Biochemist: A histidine on the face of a helix marks this site, fittingly for a putative histidine-containing phosphotransfer protein from Archaea.

That target's sequence is: MTEGYEVSGNALDRSVLASLRELQDDGDPDIVAEVGGLFLEHSPQKIAAILKAVENGDAKELQTAAHSLKSSSAYVGAMRLSELSRELEIMGRSQVMDGAEEKAEKLNREYKQVMMELDAEIQRSN

The starting minibinder, 66 residues long, is: SRFSARAYREFRRRLSEVPEEAANFFDEDEEEEEGLSEEEREARLRAFFAVFRERLREVLADLRAQ

Modelled complex:
């Protein structure tokens, strides 16, 4: 099967989402929607900071912003986004910036996939 | 709604603190993290998520008890 542009749902670890849902009782807020919404609200600034830091060659800012995204990605199950963030954090910490532009582009593409999948998860709750 | 507007605002306020609380508990020397194997890094991510989930459980319990 060759489907090149379907939203497949492989940017989010489903076991992470399932374990969040296990906390929810009848009458509670939709936990995936609340946690996902929090991520979607705050992550654009982190992405922008990473992209700007790479563009400017600002290794310290890259380290700081990538560290932050690494953590927040994990709590929504965005494990590949978290791994890309960790790799960029290391590049910033070590000041070895060769390849940072390519990796930041990969991170930005992964982020867009994460956004689409989280939006779909939140809309399923509606 | 099933909860007062005040209770829900407090829930949202508390929820917004959970990511930082989990990160502070889990936060270790970045240099030490670089020396970890892939398996050790995966275990740390699982531990981070476990802390995050437990804090979220407590926030929910507080909302239910309001």
């Amino acid at each position: 099967m060759t489907e090149g542009y379907e939203v497949s749902g492989n940017a989010l670890d489903r076991s992470v989402l399932a374990s969040l849902r296990e906390l929810q009782d009848d009458g509670d807020p939709d936990i995936v929607a609340e946690v996902g919404g929090l991520f979607l609200e705050h992550s654009p600034q982190k992405i922008a900071a990473i992209l700007k830091a790479v563009e400017n060659g600002d290794a310290k800012e890259l380290q700081t912003a990538a560290h932050s995204l690494k953590s927040s990605s994990a709590y929504v199950g965005a494990m590949r986004l978290s791994e890309l963030s960790r790799e960029l954090e290391i590049m910033g910490r070590s000041q070895v910036m060769d390849g940072a532009e390519e990796k930041a582009e990969k991170l930005n593409r992964e982020y867009k996939q994460v956004m689409m999948e989280l939006d779909a998860e939140i809309q399923r709750s509606n | 709604s099933r909860f007062s507007a005040r209770a829900y605002r407090e829930f949202r306020r508390r929820l917004s603190e959970v990511p930082e609380e989990a990160a502070n508990f889990f936060d270790e020397d970045e240099e030490e993290e670089e020396g970890l194997s892939e398996e050790e890094r995966e275990a740390r991510l699982r531990a981070f998520f476990a802390v995050f989930r437990e804090r979220l459980r407590e926030v929910l319990a507080d909302l239910r008890a309001q």

How do they meet?

Structural biologist: Every structure and outcome here is a computed prediction, not an assay result. The binder's third helix lays nonpolar side chains against target Val16, Leu20, Leu23, Ile31, Val35 and Tyr75, while its first helix covers target Pro29, Glu34 and Leu38. The target's His67 lies off to one side.

Biochemist: Binder Phe48, in the third helix, rests against target Ser71 and Ala74. Does Phe48His reduce binding?

Structural biologist: No, predicted binding holds. Histidine only grazes target Ser71 and Tyr75, but hydrogen bonds appear from the binder's Ala23 backbone to target Tyr75 and from binder Asp27 to target His67, perhaps offsetting the lost packing. Only improvements are carried forward, so the starting design remains the current lead.

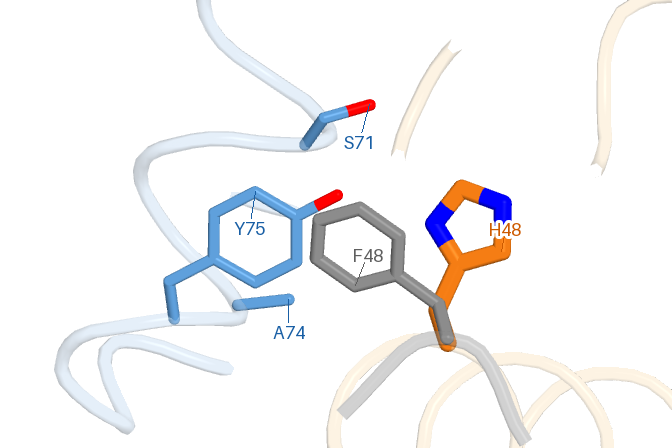
Phe48His, with the old side chain gray, the new one orange, and target Ser71, Ala74 and Tyr75 blue. Dashes in these pictures mark polar contacts in a single prediction; the text counts only contacts that most of the models share.

Biochemist: Binder Glu30, in the second helix, just brushes target His67. Gain, loss or no change from Glu30Asp?

Structural biologist: No change is predicted. The shorter acid hydrogen-bonds to target His67, as does binder Asp27, but it also sits near target Glu89, where repulsion may cancel the benefit.

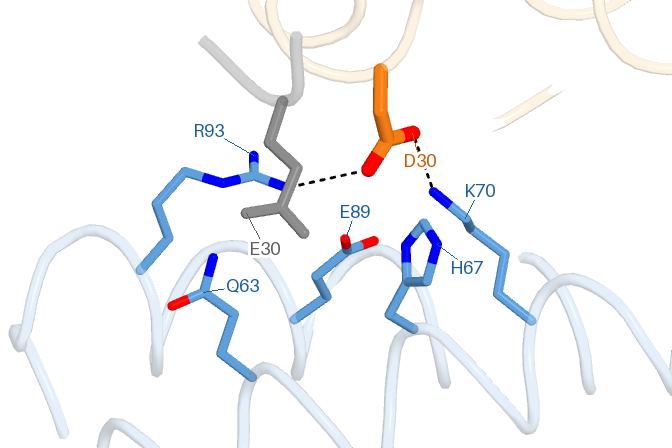
Glu30Asp beside target His67, Lys70 and Glu89.

Biochemist: Is a large aromatic at the same spot, Glu30Tyr, a favourable replacement?

Structural biologist: It is neutral in the model. Tyrosine finds no lasting partner, and the glutamate probably had little to lose.

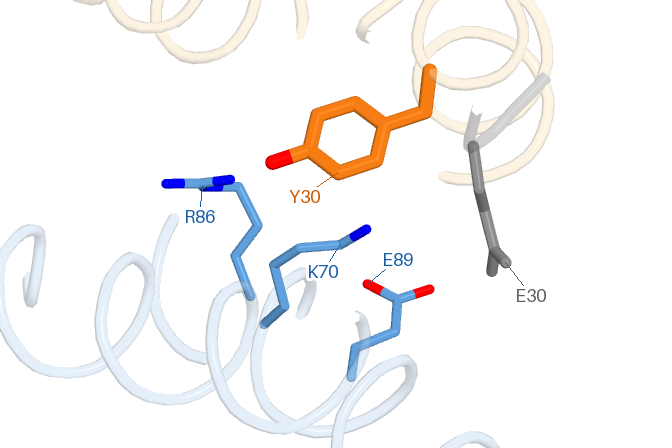
Glu30Tyr near target Lys70, Arg86 and Glu89, with the old binder overlaid on the new pose.

Biochemist: Binder Tyr8, in the first helix, lies against target Pro29 and Glu34 and hydrogen-bonds to the latter. Does Tyr8Glu weaken the interaction?

Structural biologist: Yes, the predicted interaction weakens. Glutamate makes no stable contact, and new ones elsewhere, including a backbone hydrogen bond between binder Arg2 and target Gly27, do not compensate. An acid is probably a poor substitute for a ring that both covers a proline and donates a hydrogen bond to a carboxylate.

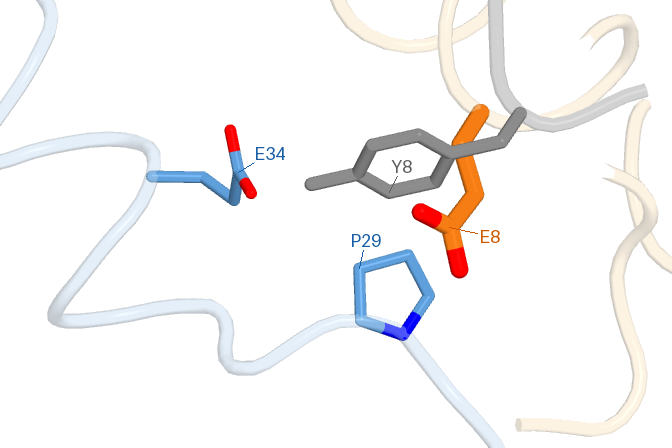
Tyr8Glu with target Pro29 and Glu34.

Biochemist: With the opposite charge there, Tyr8Arg, should we expect the binder to improve?

Structural biologist: No, expect a decline. Arginine forms a salt bridge with target Glu34 but does not reproduce the ring's packing. Taken together, the two variants suggest that this packing matters more than charge.

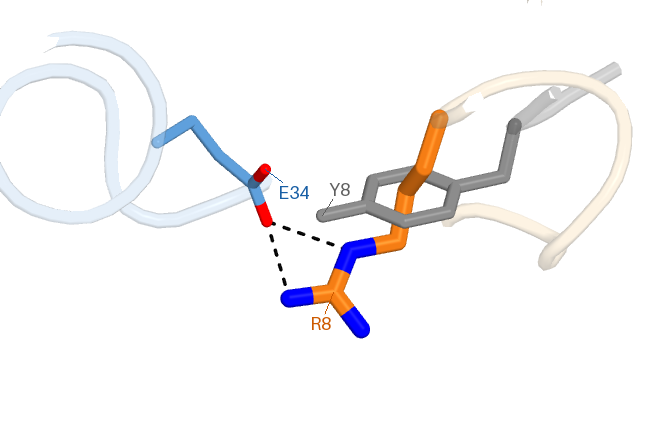
Tyr8Arg beside target Glu34, with the old binder overlaid on the new pose.

Biochemist: A turn along that helix, binder Arg12 makes a salt bridge with target Glu34. Does Arg12Asn reduce binding?

Structural biologist: No, computed binding holds. Asparagine scarcely reaches that glutamate, so the salt bridge appears dispensable.

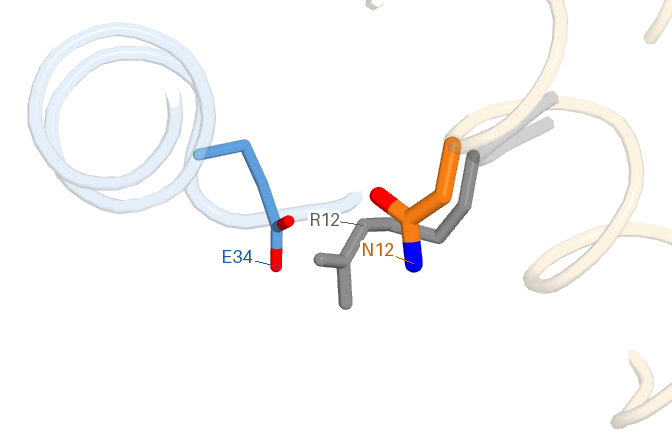
Arg12Asn with target Glu34.

Biochemist: Late in the third helix, binder Arg64 forms salt bridges with target Asp25 and Asp28 and hydrogen-bonds to the backbone of target Leu23. Gain, loss or no change from Arg64Tyr?

Structural biologist: A large predicted loss. The variant cannot be placed reliably on the target, so its contacts are unknown. Arginine probably anchors this end of the helix to the acidic loop, a job that an uncharged ring is ill suited to.

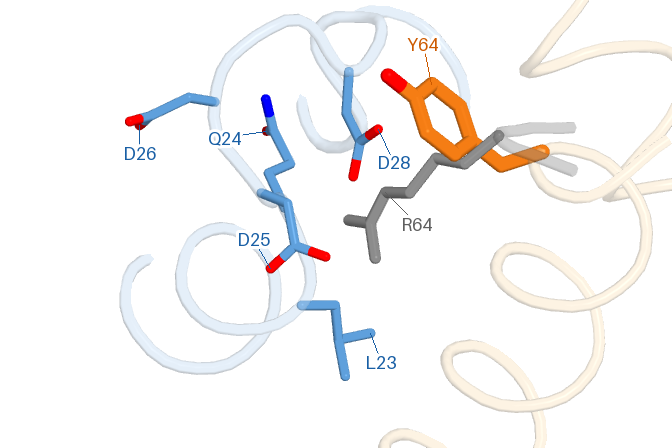
Arg64Tyr with target Leu23, Asp25, Asp26 and Asp28.

Biochemist: Back at binder Arg12 and its bridge to target Glu34, is Arg12Gly favourable?

Structural biologist: No, it is predicted to be strongly unfavourable. Glycine only skims target Leu38, binder Tyr8 loses its hydrogen bond to target Glu34, and binder Pro19 comes away from target Leu38. Since asparagine is tolerated, lost charge is an unlikely explanation. Glycine's flexibility may instead loosen the first helix.

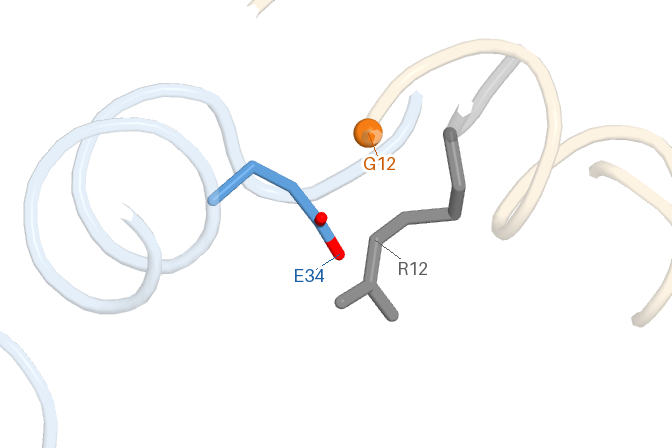
Arg12Gly with target Glu34.

Biochemist: Binder Phe3, in the opening loop, leans on target Pro29. Does Phe3Gly weaken the interaction?

Structural biologist: Yes, it weakens in the model. Glycine keeps no hold on the target, although binder Asp27 and Phe48 pick up contacts elsewhere. Less nonpolar cover for the proline, or a floppier loop, could be responsible.

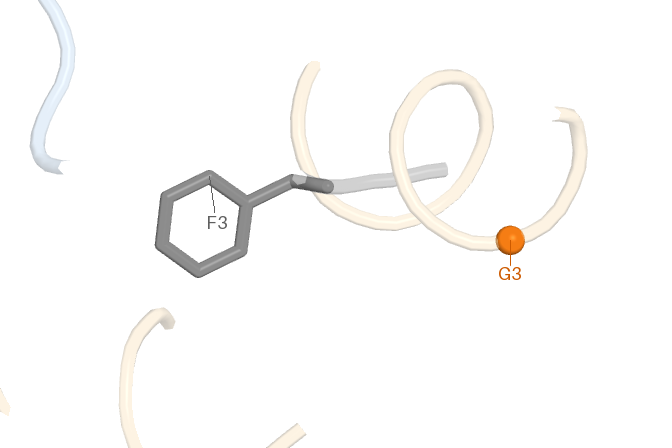
Phe3Gly, with the old binder overlaid on the new pose and no target residue close enough to draw.

Biochemist: Binder Arg53, in the third helix, touches target Ser19 and Leu23, hydrogen-bonds to that serine's backbone and pairs with target Glu22. Should we expect improvement from Arg53Trp?

Structural biologist: No, expect no meaningful change. Tryptophan keeps only the packing against target Ser19. Contacts shift elsewhere, with binder Leu15 and Ser16 meeting target Leu38 and binder Ala22 meeting target Tyr75, which may balance the losses.

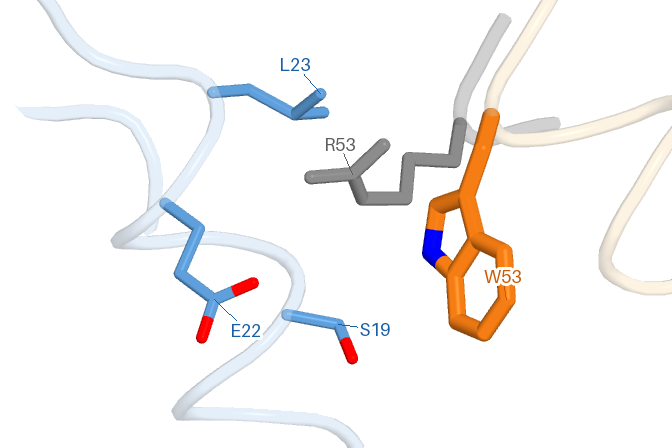
Arg53Trp beside target Ser19, Glu22 and Leu23.

Biochemist: Binder Glu33, in the second helix, has no regular partner on the target. Does Glu33Asp reduce binding?

Structural biologist: No, modelled binding holds. Aspartate just reaches target Arg86, and binder Asp27 engages target His67. Keeping the same charge at the rim probably alters too little to matter.

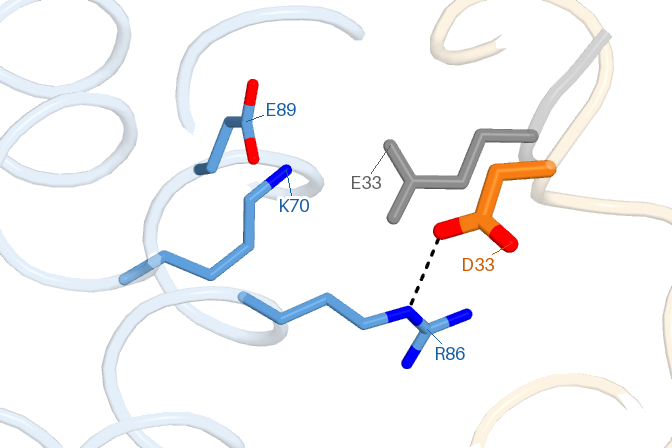
Glu33Asp near target Lys70, Arg86 and Glu89.

Biochemist: The current lead is still the starting design, with its Phe48 against target Ser71 and Ala74. Gain, loss or no change from Phe48Glu?

Structural biologist: A predicted gain, and this variant becomes the current lead. Glutamate hydrogen-bonds to target Ser71 and Tyr75 and lies against the tyrosine, as does binder Ala22. The hydrogen bonds from binder Ala23 and Asp27 also appear, but they accompany the neutral Phe48His too. The likelier cause is therefore the carboxylate itself, a good acceptor for the target's hydroxyl groups.

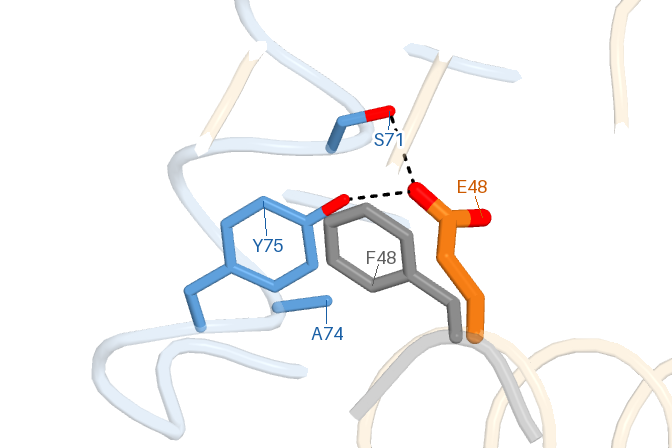
Phe48Glu with target Ser71, Ala74 and Tyr75.

Biochemist: In this lead, binder Glu30 sits near the like charge of target Glu89. Is Glu30Pro favourable?

Structural biologist: Neither favourable nor harmful, by prediction. Proline settles against target Arg93, while binder Asp27 loses its hydrogen bond to target His67. These effects may cancel, or each may simply be small.

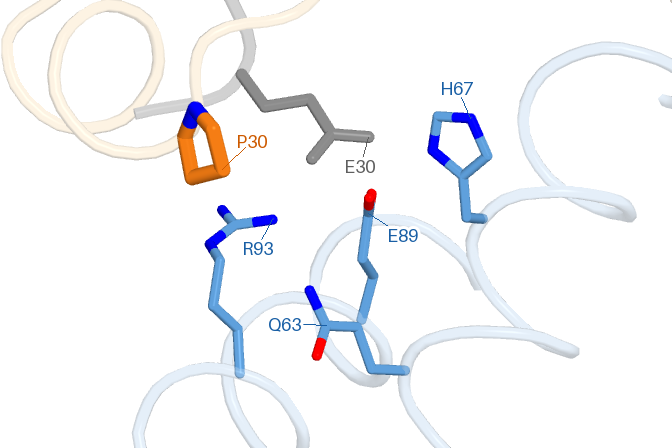
Glu30Pro among target Gln63, His67, Glu89 and Arg93.

Biochemist: Binder Asp27 makes that bond to target His67 from the loop between the first two helices. Does Asp27Pro weaken the interaction?

Structural biologist: Yes, the computed interaction weakens greatly. Proline has no persistent contact, and binder Glu34, Leu45 and Leu63 leave target Arg93, Ala74 and Pro29, respectively. Glu30Pro loses the same hydrogen bond without harm, so I suspect that proline here distorts the loop and shifts the helices.

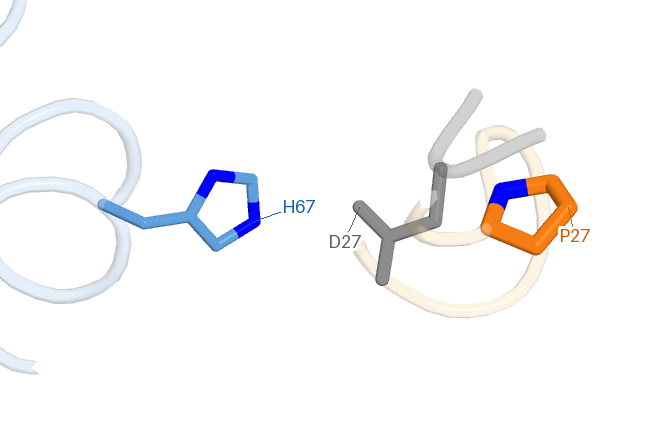
Asp27Pro with target His67.

Biochemist: Binder Phe49, in the third helix, nestles against target Val16, Leu20 and Tyr75. If we introduce Phe49Met, should the binder improve?

Structural biologist: Yes, improvement is expected, and it joins Phe48Glu in the current lead. Methionine keeps target Val16 and Tyr75, gives up Leu20, and reaches Ala74 and Met79. A flexible nonpolar chain may fit this patch better than a rigid ring. The gain comes even though binder Arg53 loses its polar bonds to target Ser19 and Glu22.

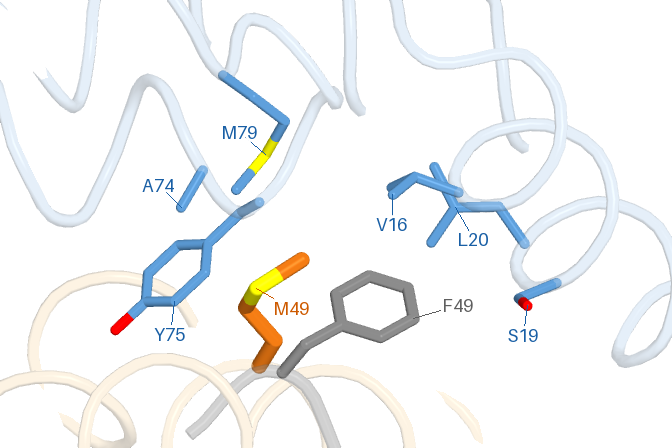
Phe49Met among target Val16, Leu20, Ala74, Tyr75 and Met79.

Biochemist: Binder Glu33 now lies near another acid, target Glu89. Does reversing its charge with Glu33Lys reduce binding?

Structural biologist: No, predicted binding holds. Lysine finds no stable partner, and binder Glu34 slips off target Arg93. Any repulsion relieved is probably minor.

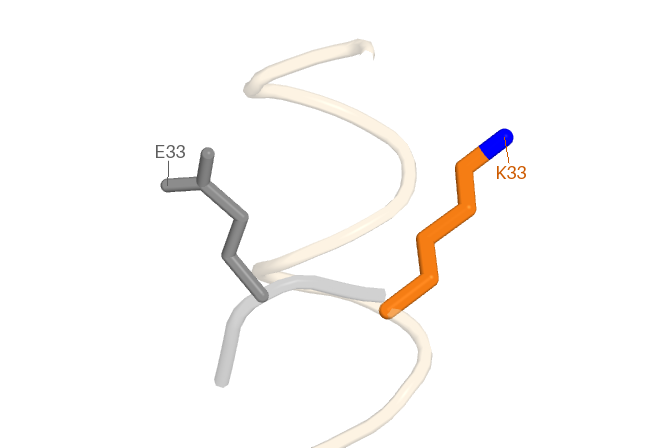
Glu33Lys, with the old binder overlaid on the new pose and no target residue close enough to draw.

Biochemist: In the current lead, binder Glu30 hydrogen-bonds to target Gln63. Gain, loss or no change from Glu30Pro in this setting?

Structural biologist: No change in the prediction, so the lead stands. Proline gives up the bond and only brushes target Arg93, again suggesting that this position contributes little.

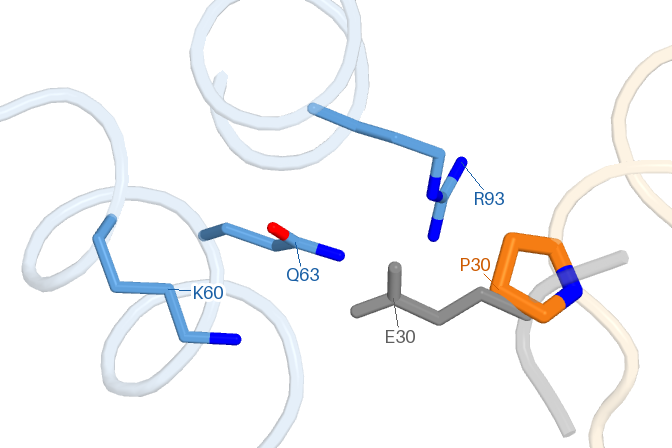
Glu30Pro near target Lys60, Gln63 and Arg93.

Biochemist: Which design comes out best overall?

Structural biologist: The one carrying Phe48Glu/Phe49Met. It is predicted to bind far better than the start, and its interface is modelled with confidence.

Its sequence is: SRFSARAYREFRRRLSEVPEEAANFFDEDEEEEEGLSEEEREARLRAEMAVFRERLREVLADLRAQ

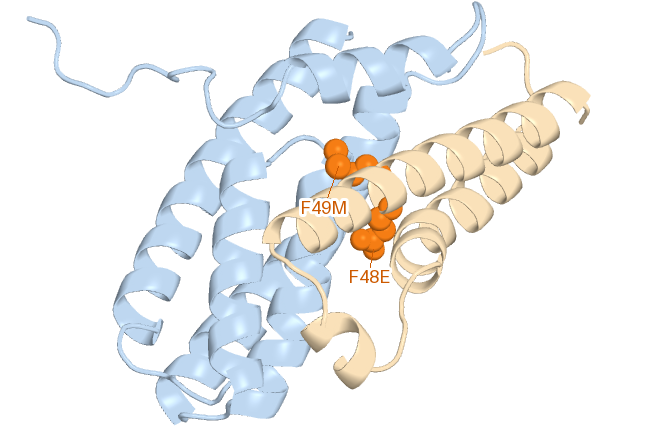
The final complex, with the target pale blue, the binder pale orange and the Phe48Glu/Phe49Met side chains as orange spheres.

Biochemist: So what does this target want from a binder?

Structural biologist: The predictions favour a third helix with a hydrogen-bond acceptor, glutamate, at binder position 48 facing target Ser71 and Tyr75, and a flexible nonpolar methionine at 49. Binder Phe52, Leu56 and Leu60 continue the nonpolar face, though no variant tests them. Arginine is favoured at binder position 64, beside the target's acidic loop, and tyrosine at 8, against target Pro29 and Glu34. Binder Phe3 also seems worth keeping, although its contact does not persist in the final model.

The predictions disfavour either charge tried at binder position 8, tyrosine at 64, glycine at 3 or 12, and proline at 27. Binder positions 30, 33 and 53 tolerate the replacements tried but gain nothing from them. The modelled gains come from matching side chains to the surface around target Tyr75, with a polar group for its hydroxyls and a pliable chain for the nonpolar patch beside them.